Reading a minibinder interface on SpoVG

The surface we looked at was a stretch of beta strands and an adjoining loop on the putative septation protein SpoVG. It offered two tyrosines, a methionine and a histidine, with charged side chains around them, and a helical minibinder of 90 residues lay across it.

Here is the target sequence: MVEITEVRIYKMENSGNLKAYATVTLDESYAVHGLKVLEGEKGLWVSMPATKSKKTGEFKDVFHPISPEAREGLVAAVLLKYGDDGVGEAS

And here is the starting binder: SNKERARVERDIEIGIEILEAAIALLDRAERAIKNGDKRAMRRAARRLRRLERMLRRLIAAKSKDQEVQELRRFAKKILRETRRKLRAAQ

Here is the predicted structure of the unmutated complex.
């Protein structure tokens, strides 16, 4: 079972809908960059790392959870850390 | 004007790309330093110089848009921190 062992939040100041960038570490062994915390109509949400296709202009995730449990765990870890930013919390 | 708005939007996209790359680079540099991986540290230093050049071009555009200015400021802060950490680990 993969564990999220660290989340780092880089908060924007005076920004619009993009609130922060995040990096997560899996099992103390893999770092994933490019997660974003965004504000939408239904509140905060987490965008997965993605690239923009030059052919279609569509964004395509390069890393994403494939089970509900993994998605919920990842999103919750990022949003919890976002709310605690500046506390110096280790994950 | 439409030309000014389009220029601002392009500058925002460039700023986001630089900032995202800068954040990823800071994380990579910190890990390379922690691990004593001098090859990775040298790669990070080269990437840092590239991103600093891109940021200087964005600054040279002299945008008055507050979002562009904030992206430049934040990217500059991240790149300065990365440089500081790499120099201290020499």
């Amino acid at each position: 079972m993969v564990e999220i062992t660290e989340v780092r939040i880089y908060k924007m100041e005076n920004s619009g809908n993009l609130k922060a960038y995040a990096t997560v570490t899996l099992d103390e062994s893999y770092a994933v960059h490019g997660l974003k915390v965004l504000e939408g109509e239904k509140g905060l949400w987490v965008s997965m790392p993605a690239t923009k296709s030059k052919k279609t202009g569509e964004f395509k995730d390069v890393f994403h959870p494939i089970s509900p449990e993994a998605r919920e765990g990842l999103v919750a870890a990022v949003l919890l850390k976002y709310g605690d930013d500046g506390v110096g919390e280790a994950s | 004007s439409n030309k000014e708005r389009a220029r601002v939007e392009r500058d925002i996209e460039i700023g986001i790309e630089i900032l995202e790359a800068a954040i990823a680079l800071l994380d990579r540099a910190e890990r390379a330093i922690k691990n004593g991986d001098k090859r990775a540290m040298r790669r990070a230093a080269r990437r840092l110089r590239r991103l600093e050049r891109m940021l200087r071009r964005l600054i040279a555009a002299k945008s008055k848009d507050q979002e562009v200015q904030e992206l430049r400021r934040f990217a500059k802060k991240i790149l300065r921190e990365t440089r500081r950490k790499l120099r201290a680990a020499q």

Every structure and binding effect here came from a prediction model, so take them as plausible estimates rather than measurements.

At the start, the binder's first helix rested Leu19, Glu20 and Ile23 against target Tyr21, and Ala24 and Asp27 against target His33. Its third helix set Leu71 and Phe74 against target Met12. Each variant was made from the best design so far, which I'll call the template.

1. With Ile16Asp, in the first helix, predicted binding was much stronger. The isoleucine had only grazed target Tyr21. The aspartate packed against that ring, hydrogen-bonded to the tyrosine and formed a salt bridge with target Lys36. A short acidic side chain apparently suited a spot where a hydroxyl and a positive charge were both within reach. This variant became the template.

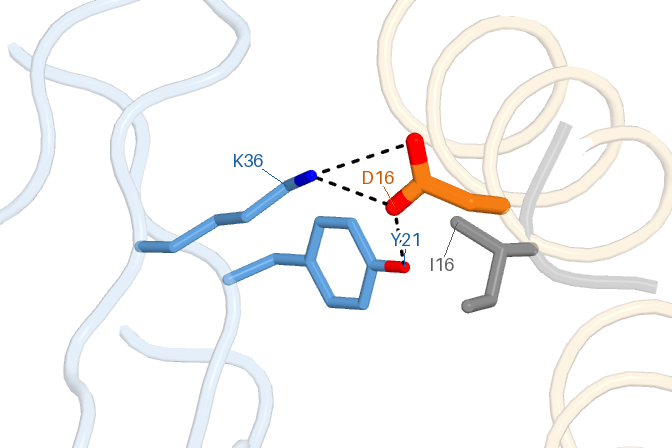
Ile16Asp beside target Tyr21 and Lys36, with the old side chain in gray, the new one in orange and target residues in blue. Here and below, any dashes link polar atoms that lie close in one sampled model; the text counts only contacts that most of the models share.

2. Arg31Leu, farther along the same helix, came out behind in the prediction. In the template, the arginine made only glancing contact with target Thr25 and Ala31, and the leucine held no lasting contact at all. So small a loss did not readily explain the result. We kept the arginine.

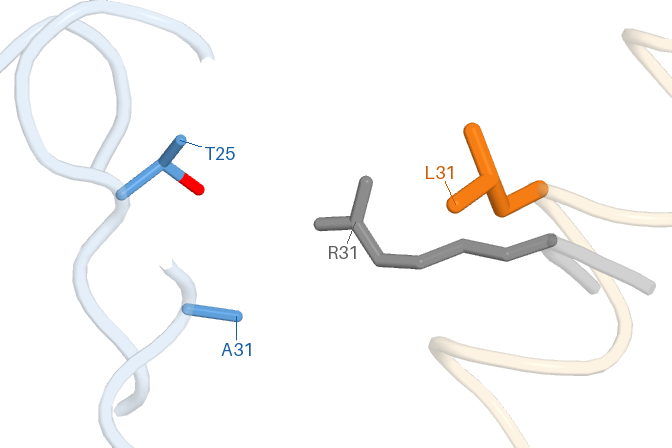
Arg31Leu with target Thr25 and Ala31.

3. Glu13Met left predicted binding about where it was. The binder's glutamate had formed a salt bridge with target Lys52, and the methionine lay against that lysine instead. Perhaps packing made up for the lost charge pair, or perhaps the pair had contributed little. The template stayed.

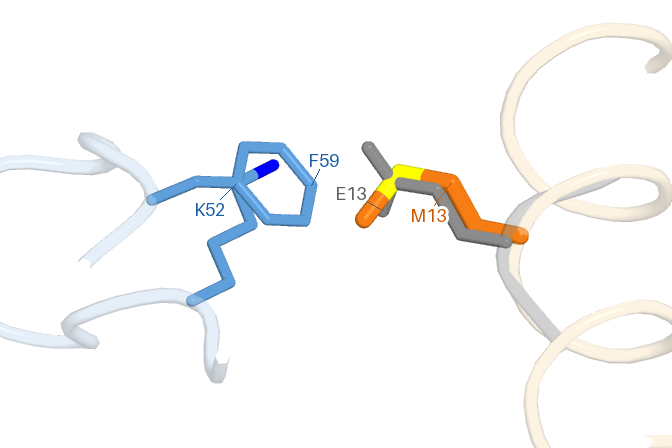
Binder Glu13Met with target Lys52 and Phe59.

4. Asp16Ser was predicted to weaken binding. The serine scarcely reached target Tyr21, and both the hydrogen bond to it and the salt bridge with target Lys36 disappeared. Being small and polar was seemingly not enough here, and the aspartate, with its longer reach and negative charge, remained.

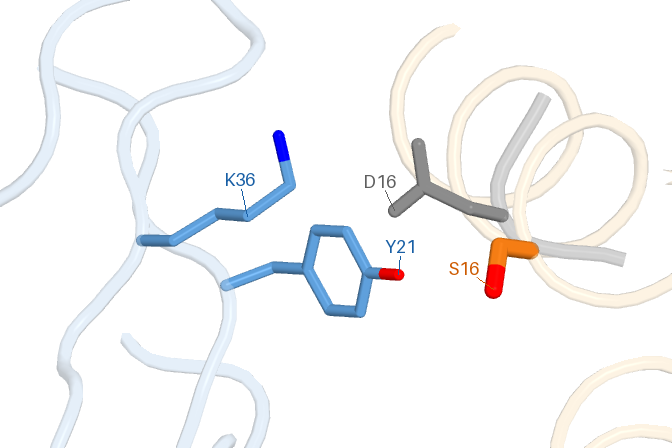
Asp16Ser beside target Tyr21 and Lys36.

5. Glu70Ala, in the third helix, came out level with the template and was not kept. The glutamate had packed against target Glu13 and hydrogen-bonded to its backbone, at the price of bringing two negative charges together. The alanine only brushed target Met12, Glu13 and Asn14, and binder Arg73 lost its salt bridge to target Glu13. Relief from repulsion may have offset those losses.

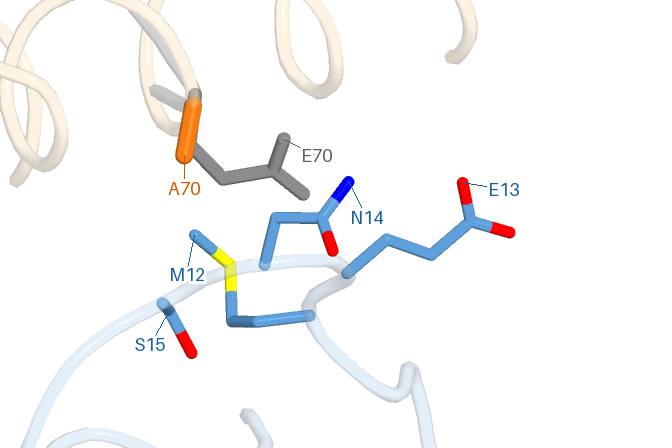
Glu70Ala near target Met12, Glu13, Asn14 and Ser15.

6. Leu71Lys was about as likely to bind as the template, by the model. The leucine had rested on target Met12, whereas the lysine skimmed target Met12, Leu18 and Tyr21. Nearby, binder Glu70 gained packing and a backbone hydrogen bond with target Asn14, while binder Arg73 lost its bridge to target Glu13. The gains and losses may have balanced, and the leucine stayed.

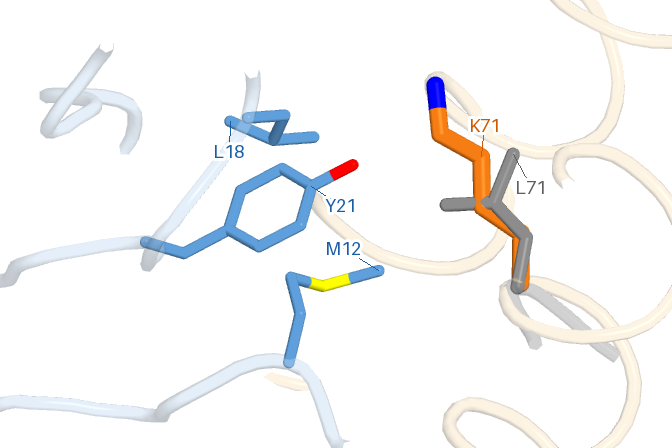
Leu71Lys with target Met12, Leu18 and Tyr21.

7. Ile23Lys made the design far less likely to bind, by the model. The isoleucine had packed against both Tyr10 and Tyr21 of the target. With lysine, the binder could not be placed with confidence, so there were no new contacts to interpret. A likely reason was the cost of putting a charge where a nonpolar side chain had covered two aromatic rings. We kept the isoleucine.

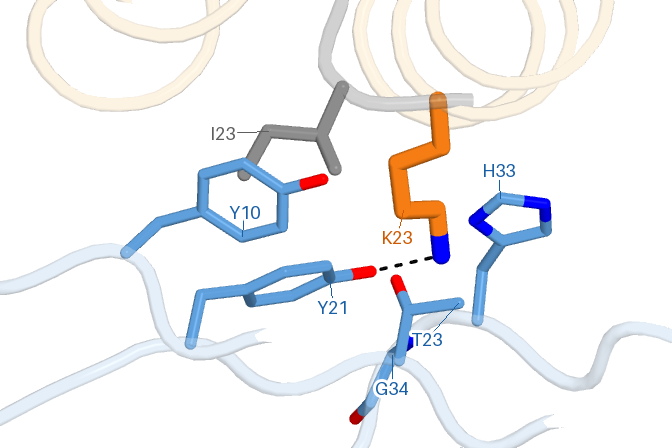
Ile23Lys with target Tyr10, Tyr21, Thr23, His33 and Gly34.

8. Leu19Tyr came out far behind in the prediction and was dropped. The leucine had lain against target Tyr21, and the tyrosine reached target Met12 as well. Binder Glu70 gained contacts with target Asn14, while binder Phe74 left target Tyr10 and picked up target Glu13. The larger ring may have crowded the interface and disturbed that aromatic pairing. Notice that added contacts did not guarantee a better prediction.

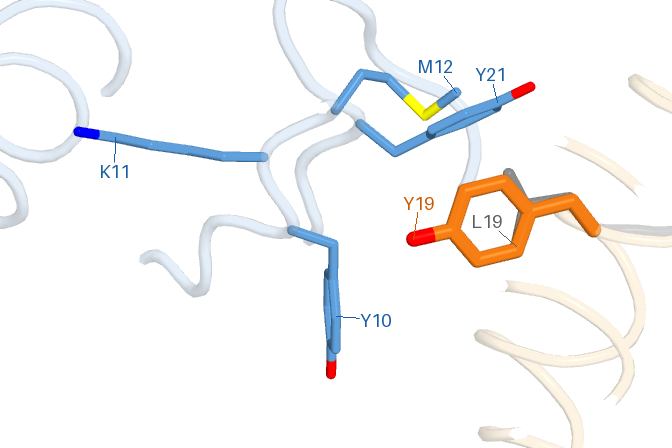
Leu19Tyr among target Tyr10, Lys11, Met12 and Tyr21.

9. For Ala24Ser + Leu71Val, predicted binding was much weaker. The serine kept the alanine's packing against target His33 and added a hydrogen bond to it. The shorter valine nearly lost the leucine's contact with target Met12, and binder Arg73 lost its bridge to target Glu13. Similar losses had been tolerated with Leu71Lys, so the contacts did not explain the size of the drop. Neither substitution was carried forward.

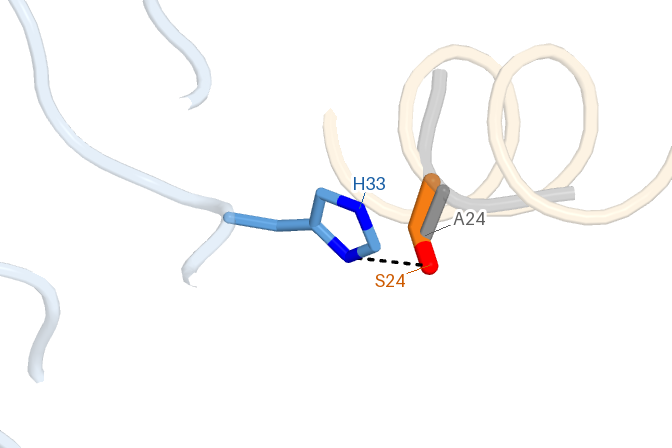
The Ala24Ser substitution beside target His33.

10. Asp16Tyr + Phe74Leu was less likely to bind, by the model. The tyrosine packed against target Leu18 and Tyr21 but lacked the aspartate's hydrogen bond and salt bridge. The leucine only grazed target Tyr10, Lys11 and Met12, which the phenylalanine had covered. Salt bridges from binder Glu13 to target Lys52 and from binder Asp27 to target Arg8 also vanished. Either substitution could have been responsible, and the template stood.

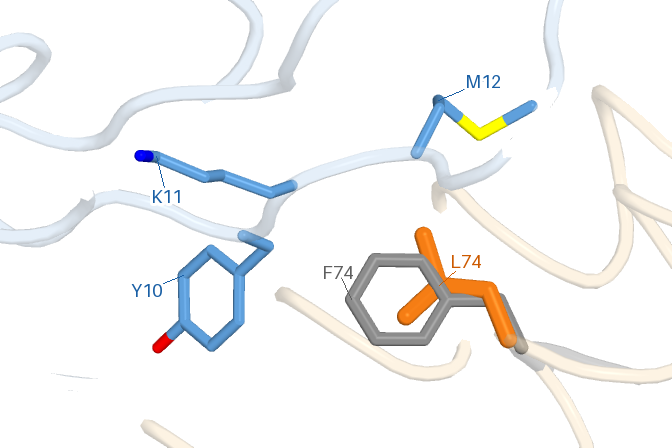
The Phe74Leu substitution with target Tyr10, Lys11 and Met12.

11. Glu13His + Asp16Asn was predicted to weaken binding. The histidine touched target Lys52 without the glutamate's salt bridge. The asparagine kept a hydrogen bond to target Tyr21 but lost the packing there and the bridge to target Lys36. Because asparagine resembles an uncharged aspartate, this hinted that charge mattered at binder position 16, although the histidine may have contributed. Both were set aside.

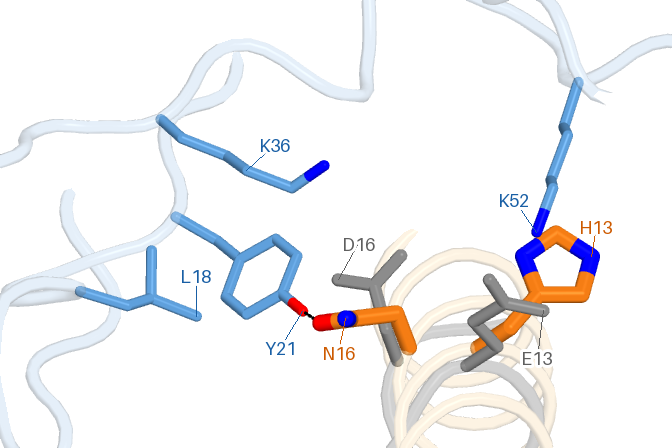
Binder Glu13His + Asp16Asn with target Leu18, Tyr21, Lys36 and Lys52.

12. Glu20Ile + Glu67Leu came out far ahead in the prediction. The isoleucine gave up the glutamate's salt bridge with target Lys36, but stayed against target Tyr21 and also reached target Gly34. At binder position 67, where glutamate had no consistent partner, the leucine settled against target Ser15. Binder Leu71 also gained contact with target Tyr21. Glycine leaves room on a strand's surface, and the isoleucine may have filled it, but the credit could not be divided between the substitutions. Both joined Asp16 in the new template.

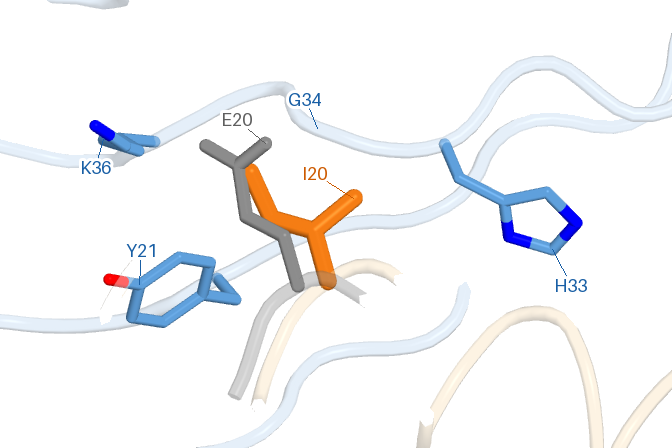
The Glu20Ile substitution with target Tyr21, His33, Gly34 and Lys36.

13. Ala24Ser, now on its own, made no real difference to predicted binding, so the alanine stayed. Both side chains packed against target His33, this time without a hydrogen bond from the serine. That cast suspicion on the valine, or on the combination, in variant 9, though the template had changed in between.

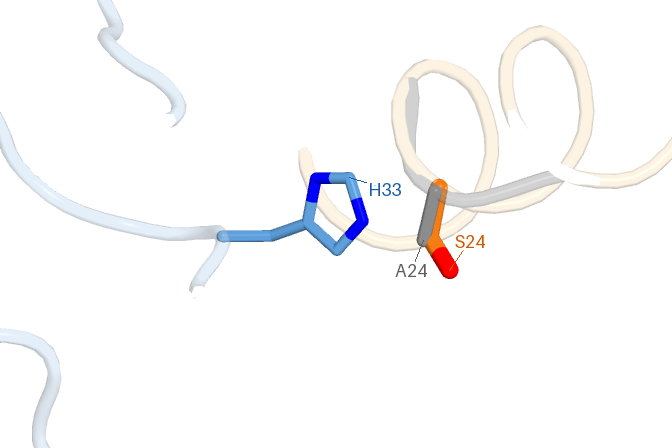
Ala24Ser next to target His33.

14. Gln66Gly + Glu81Lys finished about even with the template in the prediction. The glycine lost the glutamine's contact with target Asn14, and binder position 81 had no regular target partner with either charge. Neither side chain appeared to carry much of the interface, and neither substitution was retained.

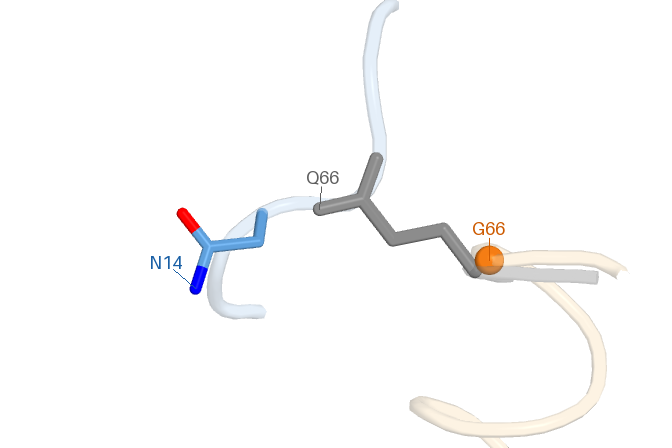
The Gln66Gly substitution near target Asn14.

15. With Asp16Gly + Ile20Thr, predicted binding was weaker. The glycine lost the hydrogen bond to target Tyr21 and the bridge to target Lys36. The threonine, smaller and more polar than isoleucine, traded packing on target Tyr21 and Gly34 for faint contact with those residues and target His33. Both substitutions loosened the fit around the same tyrosine, so both may have contributed. The template was unchanged.

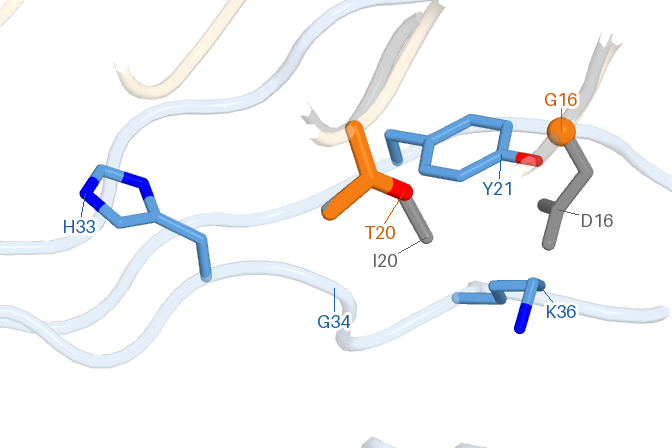
Asp16Gly + Ile20Thr with target Tyr21, His33, Gly34 and Lys36.

16. Glu13Asp + Asp27Ile was predicted to bind about as well as the template. The shorter acid at binder position 13 preserved the packing and salt bridge with target Lys52. Binder Asp27 had been packing against target His33 and hydrogen-bonding to it, whereas the isoleucine leaned on target Arg8 and Thr23. This looked like an even exchange, and the pair was not adopted.

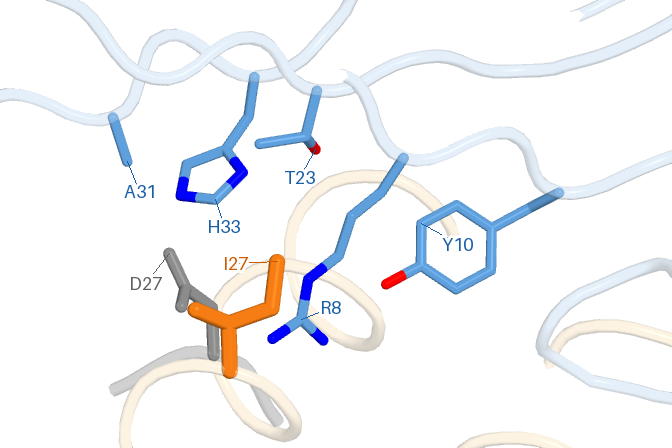
The Asp27Ile substitution with target Arg8, Tyr10, Thr23, Ala31 and His33.

17. Gln66His left predicted binding essentially unchanged. The glutamine had packed against target Asn14, and the histidine hardly reached it. As with glycine at this position, the contact seemed dispensable. We kept the template.

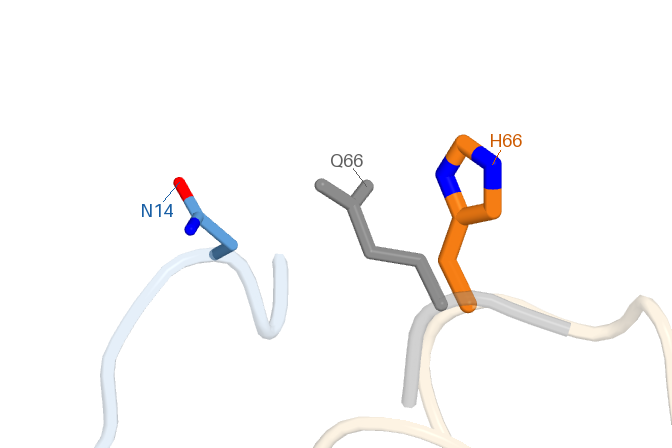
Gln66His near target Asn14.

The best design overall was variant 12, which carried Ile16Asp + Glu20Ile + Glu67Leu. By the model, it was far more likely to bind than the starting design, and its interface was predicted with confidence.

Here is its sequence: SNKERARVERDIEIGDEILIAAIALLDRAERAIKNGDKRAMRRAARRLRRLERMLRRLIAAKSKDQLVQELRRFAKKILRETRRKLRAAQ

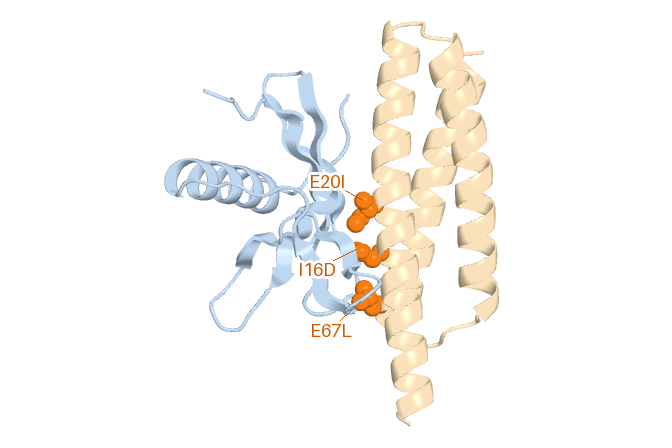
The whole final complex, with the target in pale blue, the binder in pale orange and the side chains from Ile16Asp + Glu20Ile + Glu67Leu as orange spheres.

So what did this target want from a binder? The predictions favored a nonpolar core over target Tyr10, Met12 and Tyr21, supplied by binder Leu19 and Ile23 in the first helix and Leu71 and Phe74 in the third. Beside it, they favored aspartate at binder position 16, where one short acid could engage both target Tyr21 and Lys36. They also favored isoleucine at binder position 20 and leucine at 67 over glutamates, reaching target Gly34 and Ser15, although that gain was seen only as a pair.

The predictions tolerated some change at binder positions 13, 24, 27, 66, 70 and 81, and even lysine at 71, while preferring arginine to leucine at 31. They argued most strongly against lysine at binder position 23 and the bulkier tyrosine at 19, and consistently against giving up the aspartate at 16. Smaller side chains at binder positions 20, 71 and 74 fell behind too, but only alongside other substitutions, so the case for avoiding them was less certain.